# Shaping a minibinder against a Ferrimonas VCBS repeat protein

The target is a VCBS repeat-containing protein from Ferrimonas, or possibly one domain of it. Its site combines strands bearing aromatic and acidic side chains with nearby loops, one rich in glycine.

Target sequence: MRCLVGVLLLGLWGCQSSSEQDCQPTPSSLHQIEGEQVQVPSKGYVQVLAARGDLNGDGNADLVDIVRFDGGGSGSFYYLSANLAQGCDWQPQESVFLGDRIGLDGLSVIAAEVRVSMRVRGDAEPMATPAHIAVERRFRLTELGLAAVD

Starting binder, 92 residues: GEEEFEELLDSLVEDIAKEVYEYLKEKGKDDRYELKRLKVIVRYVFERRRKMLRKAFNSPDFLEYVFEYLLDYAEDDPDLKEAVEYAKRRML

Folding the sequences together gives this model.
Amino acid sequence: MRCLVGVLLLGLWGCQSSSEQDCQPTPSSLHQIEGEQVQVPSKGYVQVLAARGDLNGDGNADLVDIVRFDGGGSGSFYYLSANLAQGCDWQPQESVFLGDRIGLDGLSVIAAEVRVSMRVRGDAEPMATPAHIAVERRFRLTELGLAAVD
Amino acid sequence: GEEEFEELLDSLVEDIAKEVYEYLKEKGKDDRYELKRLKVIVRYVFERRRKMLRKAFNSPDFLEYVFEYLLDYAEDDPDLKEAVEYAKRRML
């Protein structure tokens, strides 16, 4: 009796662990920022928004997020990042710099289009002016990563 | 043309970021300002002021506008401002 139960349990675990178990990479290890892979969270980096959607038409929900970097100076630098789902792996794409000391109102993926609702300041306004102008930026995946579509 | 303008901006991003970085490194303040970040910052300033910089492209005052905009950006960051002032003196 104990041998049969033990064999069944091993068989079940072996089957599930080999092909179907959830393989979810942590978001903290999947960012490509300024040409380097950066662990998030880590020294100054934090994820501030995230969304899921199919960016490349393969039927898998990809990860899109916005990461903020605070390095101890006056700036807070925001990056749009994407990771393509491939089985148990994420394939990080080069990030897009969104701006310094901007406001974030939303992030979504709609029909393979990444939409960022954000607030900026006027071109000539001092950086001390709080971001107050609502804009929407839109991006699509290309061979070189996310690219603005207007 | 537009290609020459873009090449100039690309060159200035590299040159200004390097001068700013070397100053900060010499002062022991480079822990907050990696060279790659400084390039992003300089490019960001150029993008915010692109229309004015394009209009001034052939002006003898072009670099003075560039540094004016960088100093405006750095106004609330004394270390960065000092480094930009150093870069201005070396490049003007």
């Amino acid at each position: 009796m104990r041998c049969l139960v033990g064999v069944l349990l091993l068989g079940l675990w072996g089957c599930q662990s080999s092909s179907e178990q959830d393989c979810q990479p942590t978001p903290s290890s999947l960012h490509q920022i300024e040409g380097e892979q950066v662990q998030v969270p880590s020294k100054g980096y934090v994820q501030v928004l995230a969304a899921r959607g199919d960016l490349n038409g393969d039927g898998n929900a990809d990860l899109v997020d916005i990461v903020r970097f605070d390095g101890g100076g006056s700036g807070s630098f925001y990056y749009l990042s994407a990771n393509l789902a491939q089985g148990c792996d994420w394939q990080p794409q080069e990030s897009v710099f969104l701006g310094d000391r901007i406001g974030l109102d939303g992030l979504s993926v709609i029909a393979a289009e990444v939409r960022v609702s954000m607030r900026v300041r006027g071109d000539a306004e001092p950086m001390a002016t709080p971001a107050h102008i609502a804009v929407e930026r839109r991006f699509r995946l290309t061979e070189l990563g996310l690219a603005a579509v207007d | 043309g537009e290609e020459e303008f873009e090449e100039l901006l690309d060159s200035l991003v590299e040159d200004i970021a390097k001068e700013v970085y070397e100053y900060l490194k010499e002062k022991g303040k480079d822990d907050r300002y990696e060279l790659k970040r400084l390039k992003v910052i300089v490019r960001y300033v150029f993008e915010r002021r692109r229309k004015m910089l394009r209009k001034a492209f052939n002006s003898p005052d072009f670099l003075e506008y560039v540094f004016e905009y960088l100093l405006d950006y750095a106004e609330d960051d004394p270390d960065l401002k000092e480094a930009v002032e150093y870069a201005k003196r070396r490049m003007l």

All structures and outcomes here are computed rather than measured, with each effect judged by comparing modelled interfaces. Every variant is built on the best design so far, called the baseline, and compared with it.

## Charged contacts and the scaffold

What happens with p.Arg48Tyr in binder helix 2, together with p.Asp76Lys in a loop?

Result: Predicted binding is far weaker. In the baseline, binder Arg48 hydrogen-bonds to the backbone of target Gly122, Asp123 and Glu125, while binder Asp76 grazes target Ser74 and Ala128. The variant cannot be placed reliably on the target, and neither mutation can be blamed alone.

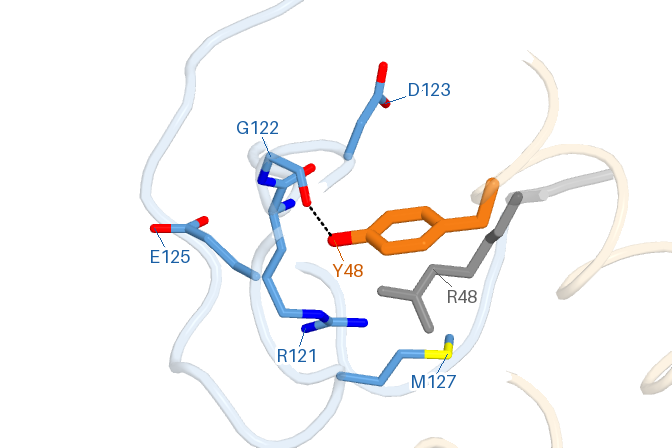
The p.Arg48Tyr site, with the old side chain gray, the new one orange, and target residues including Gly122, Asp123 and Glu125 blue. Only one of the repeated predictions is pictured each time, with dashes for its possible hydrogen bonds; a bond that most other predictions lack is treated as absent in the text.

How does shortening a helix 2 side chain with p.Lys36Ser play out?

Result: The variant is predicted to bind more weakly. Binder Lys36 lies against target Glu36 and forms a salt bridge with it, whereas serine hydrogen-bonds to target Glu34. That bond probably cannot replace the reach and charge of lysine.

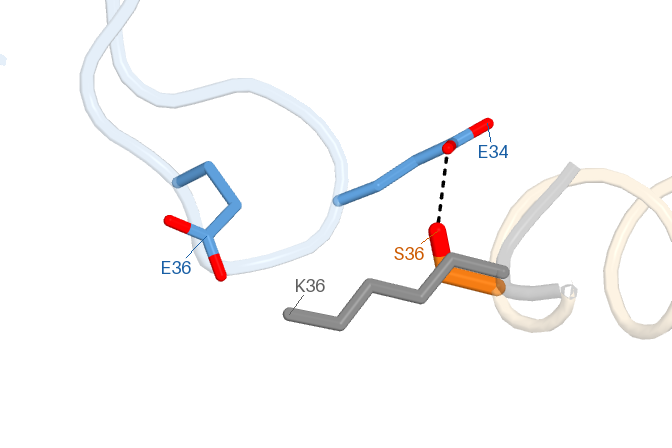
The p.Lys36Ser site with target Glu34 and Glu36.

What follows from combining p.Arg32Phe in a loop, p.Lys36Arg in helix 2 and p.Tyr73Ala in helix 3?

Result: Modelled binding weakens sharply, and no dependable pose emerges. Three contacts are altered at once: binder Arg32 against target Gly72, the binder Lys36 salt bridge, and binder Tyr73, which hydrogen-bonds to target Asp100 and rests on Met127. Alanine could hardly do the tyrosine's jobs, but its share of the loss is unknown.

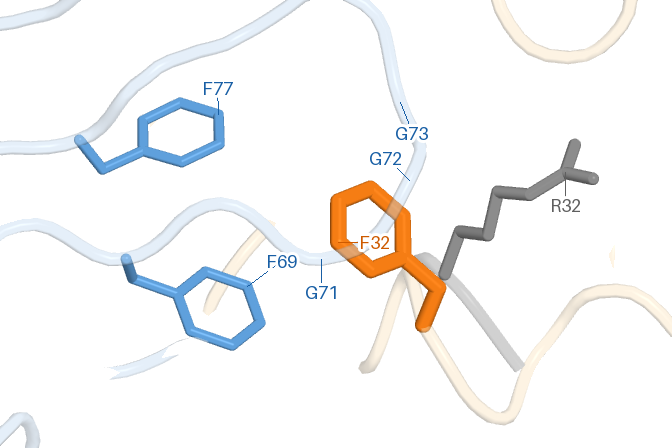
The p.Arg32Phe site with target Gly71, Gly72 and Gly73.

What does p.Phe5Leu do in helix 1?

Result: Predicted binding is essentially unchanged, and the baseline stays. Neither hydrophobic side chain keeps steady contact with the target.

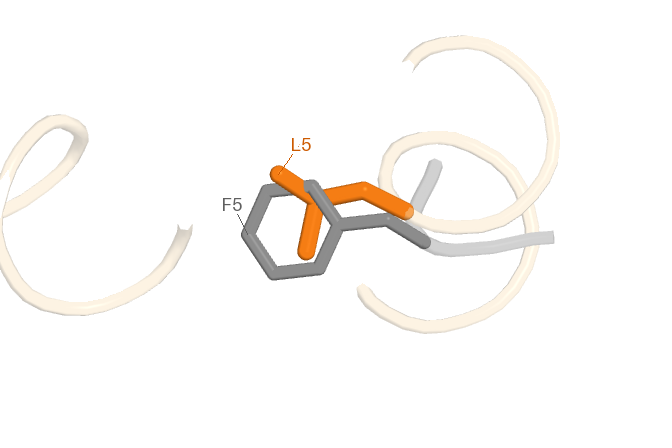
The p.Phe5Leu site, with no target residue near enough to draw.

## Helix 2 and the aromatic strands

What comes of reversing a helix 2 charge with p.Arg37Asp, alongside p.Tyr69Phe in helix 3?

Result: Predicted binding is stronger, and both mutations enter the baseline. Binder Arg37 forms a salt bridge with target Glu34 and hydrogen bonds with Tyr45 and Tyr79. Aspartate gives these up but still lies against target Phe69 and Phe77. Binder Lys36 trades its salt bridge for a hydrogen bond to target Tyr45, and binder Val40 now reaches target Phe77, so the shorter residue may let its neighbours settle closer. Binder position 69 makes no steady contact either way, though this pairing cannot separate the two effects.

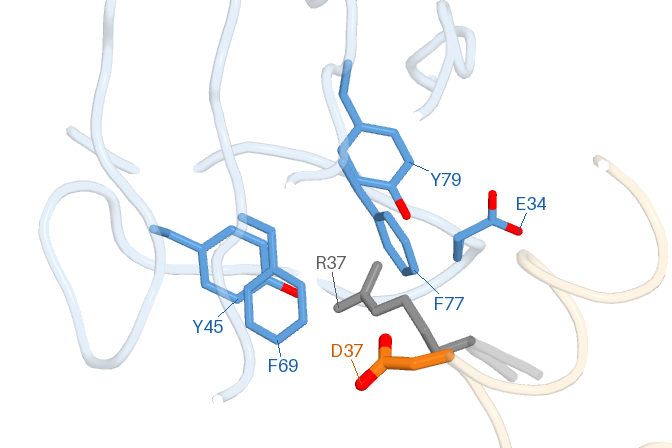
The p.Arg37Asp site with target Glu34, Tyr45, Phe69, Phe77 and Tyr79.

And p.Ala56Lys, further along helix 2?

Result: Computed binding strengthens, so binder Lys56 is carried forward. Neither residue steadily touches the target, leaving the gain unexplained by contacts.

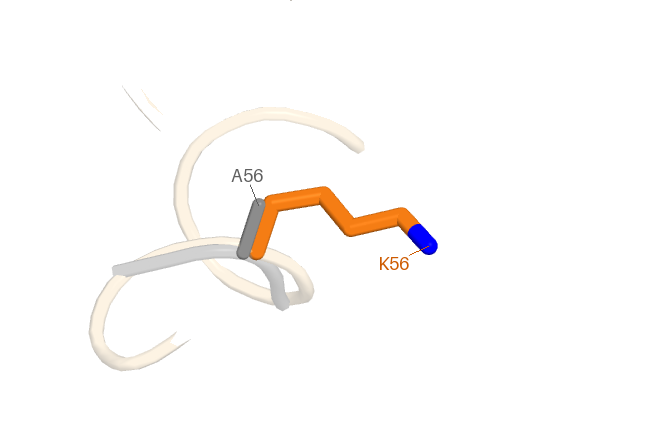
The p.Ala56Lys site, with no target residue in drawing range.

How does the binder respond to p.Glu34Pro in a loop, plus p.Asp37Arg and p.Tyr44Trp in helix 2?

Result: Predicted binding holds about level, and none of the three is kept. Binder position 34 has no steady contact before or after. Binder Arg37 regains its bonds to target Glu34 and Tyr45, while binder Lys36 loses its own bond to that tyrosine. Binder Trp44 covers target Phe97, Gly99 and Asp100, as tyrosine does, and adds Met127. Gains and losses may be cancelling.

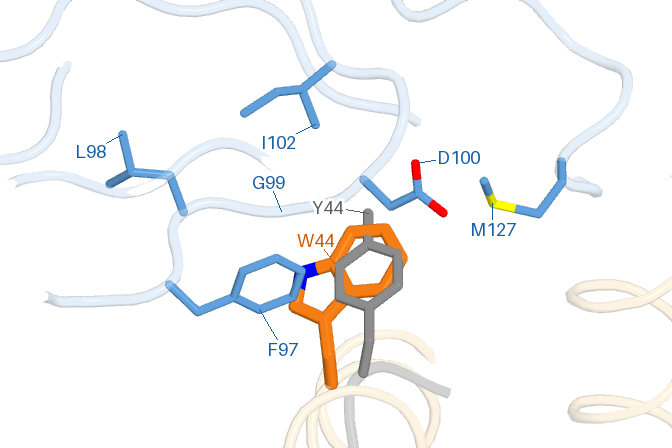
The p.Tyr44Trp site with target Phe97, Leu98, Gly99, Asp100 and Met127.

What does p.Tyr44Trp do by itself?

Result: Binding comes out weaker in the prediction, so tyrosine stays. The larger ring again adds target Met127 to the same partners. An extra contact need not mean a better fit, and the indole may sit awkwardly in these surroundings.

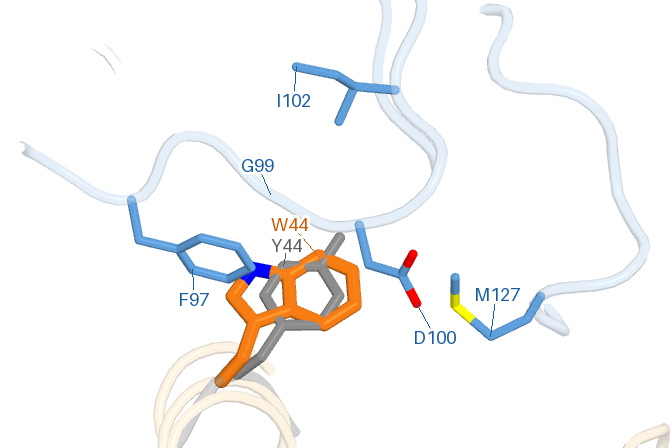
The lone p.Tyr44Trp mutation with target Phe97, Gly99, Asp100 and Met127.

What about p.Tyr44Phe, which removes only the hydroxyl?

Result: This variant has stronger predicted binding and becomes the baseline. Binder Phe44 keeps the tyrosine's partners and also reaches target Met127, while binder Tyr73 gains a hydrogen bond to target Arg101. With these neighbours, a compact, nonpolar ring seems to suit the patch better than tyrosine or tryptophan.

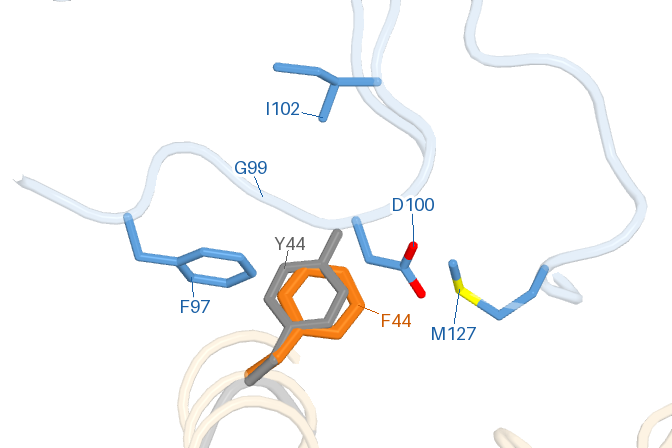
The p.Tyr44Phe site with target Phe97, Gly99, Asp100 and Met127.

Where do p.Asp37Gln, p.Phe44Leu and p.Tyr73Lys lead when made together?

Result: They lead to much weaker predicted binding, with no trustworthy pose. The binder loses two rings that meet target Asp100 and Met127, along with the aspartate beside target Phe69 and Phe77. Lost aromatic packing is a plausible cause, but no mutation is isolated.

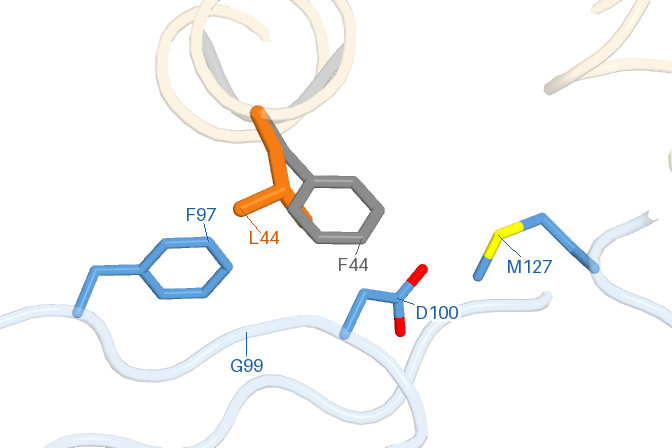
The p.Phe44Leu site, overlaid on the earlier design's pose, with target Phe97, Gly99, Asp100 and Met127.

What is the effect of p.Asp37Arg alone?

Result: Predicted binding is far weaker, and aspartate stays. Arginine hydrogen-bonds to target Tyr45 and Tyr79 and still meets Phe69 and Phe77. However, binder Lys36 switches from target Tyr45 back to its Glu36 salt bridge, and binder Val40 leaves target Phe77. This mirrors the earlier rearrangement and suggests that arginine displaces its neighbours. The cost appears to depend on context, since the variant carrying binder Pro34, Arg37 and Trp44 breaks even.

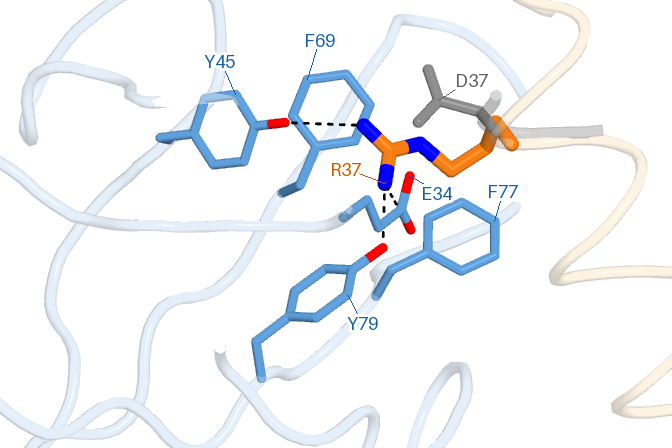
The p.Asp37Arg site with target Glu34, Tyr45, Phe69, Phe77 and Tyr79.

## The central helix and its flanking loops

What happens when p.Asp31Trp puts a large ring in the loop before helix 2?

Result: Modelled binding is weaker. Binder Asp31 only brushes target Gly71, and tryptophan finds no steady partner, although binder Arg32 gains a hydrogen bond to the backbone of target Gly72. These contacts do not clearly explain the loss.

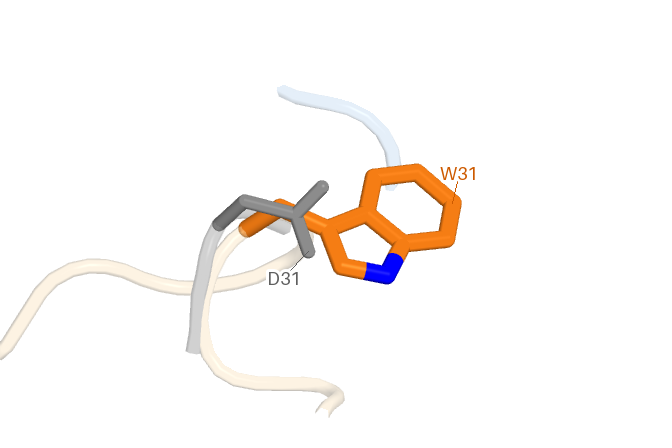
The p.Asp31Trp site, with no target residue close enough to show.

How do p.Ile41Val, p.Phe44Trp and p.Met52Ser, all in helix 2, act together?

Result: The trio strengthens predicted binding and joins the baseline. Binder Val41 still meets target Phe77, binder Trp44 keeps the phenylalanine's partners, and position 52 has no steady contact either way. Binder Asp31 gains a salt bridge to target Lys43, and binder Tyr33 a hydrogen bond to the backbone of target Ser74. Meanwhile binder Val40 loses target Phe77, binder Arg48 loses its bonds to target Gly122 and Glu125, and binder Glu14 nears the like-charged target Glu34. Perhaps the smaller valine lets the helix accommodate tryptophan, but no single mutation can take the credit.

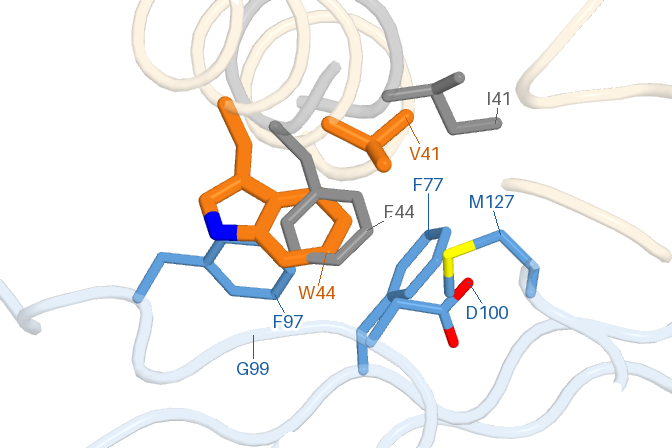
The p.Phe44Trp and p.Ile41Val sites with target Phe77, Phe97, Gly99, Asp100 and Met127.

What does p.Asp76Asn do in the loop after helix 3?

Result: A large weakening of binding is predicted. In this baseline, binder Asp76 makes a salt bridge with target Arg101 and a backbone hydrogen bond to target Ser74. Asparagine makes neither and merely skims target Ala128, while binder Tyr73 loses its packing against target Asp100. Because the two side chains are similar in size, the negative charge is probably what matters.

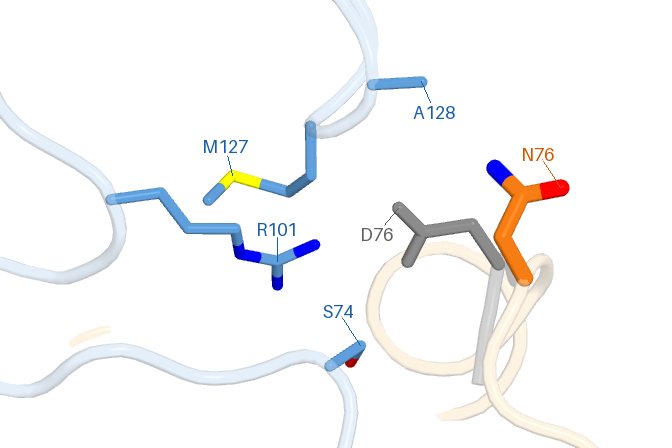
The p.Asp76Asn site with target Ser74, Arg101, Met127 and Ala128.

And p.Tyr33Lys, in the loop before helix 2?

Result: Computed binding becomes much weaker. Binder Tyr33 lies against target Gly73 and Phe77 and hydrogen-bonds to the backbone of Ser74 and Gly75. Lysine bonds only to the backbone of target Gly71, and binder Arg32 shifts its contacts too. Glycines leave the backbone accessible, which likely suits a flat ring with a hydroxyl better than a flexible, charged chain.

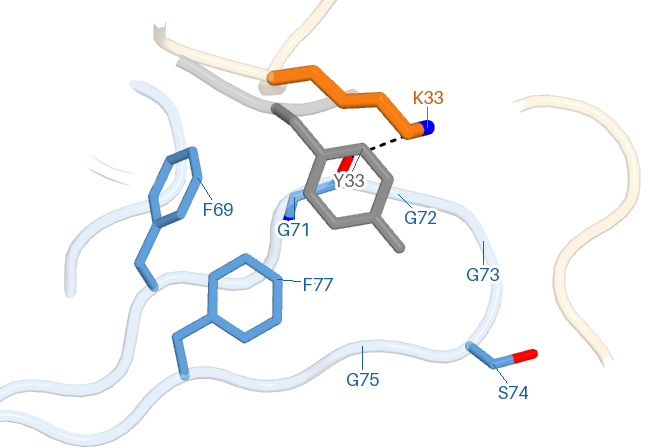
The p.Tyr33Lys site with target Gly71, Gly73, Ser74, Gly75 and Phe77.

What comes of pairing p.Arg48Leu in helix 2 with the loop mutation p.Asp76Glu?

Result: Predicted binding is far weaker, and the pose is too uncertain to read. In the baseline, binder Arg48 only grazes target Gly122, Asp123 and Met127, whereas binder Asp76 engages target Arg101 and Ser74. Glutamate keeps the charge but may place it poorly, although the leucine could also be responsible.

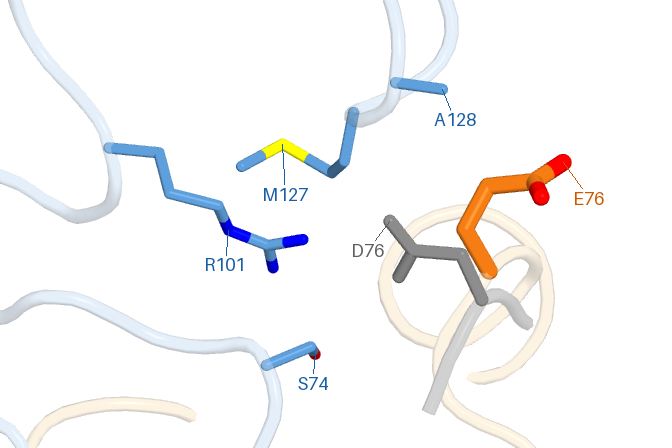
The p.Asp76Glu site with target Ser74, Arg101, Met127 and Ala128.

## The whole interface

The best design carries p.Arg37Asp, p.Ile41Val, p.Tyr44Trp, p.Met52Ser, p.Ala56Lys and p.Tyr69Phe. Its predicted binding is far stronger than that of the starting binder, and its interface is modelled with confidence.

Final sequence: GEEEFEELLDSLVEDIAKEVYEYLKEKGKDDRYELKDLKVVVRWVFERRRKSLRKKFNSPDFLEYVFEFLLDYAEDDPDLKEAVEYAKRRML

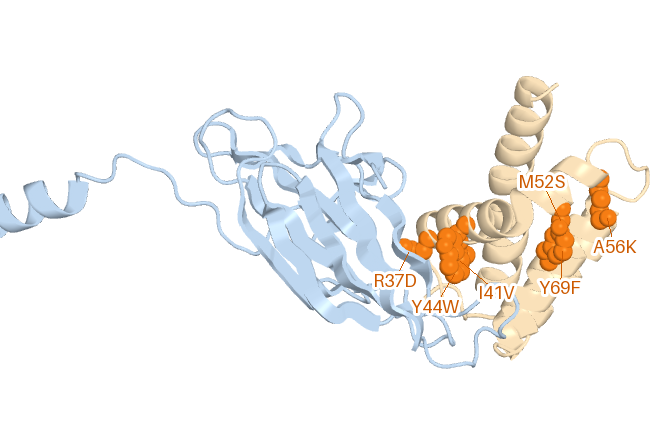
The final complex, with the target pale blue, the binder pale orange and side chains that differ from the start as orange spheres.

Along binder helix 2, the predictions favor a long, positive Lys36 near target Glu36, and a short Asp37, which in the final model hydrogen-bonds to target Tyr45 and Tyr79. Hydrophobic binder Val40 and Val41 cover aromatic residues of the strands. Position 44 favors an aromatic ring against target Phe97 and Met127: phenylalanine does best as a single change, and tryptophan is kept only alongside binder Val41 and Ser52.

On the flanks, the predictions favor binder Tyr33 against the glycine-rich loop and binder Asp76 opposite target Arg101. Binder Tyr73 spans target Asp100 and Met127, though it is never tested alone. In the binder, they argue against tryptophan at 31, lysine at 33, serine at 36, a lone return to arginine at 37, and removing the negative charge at 76.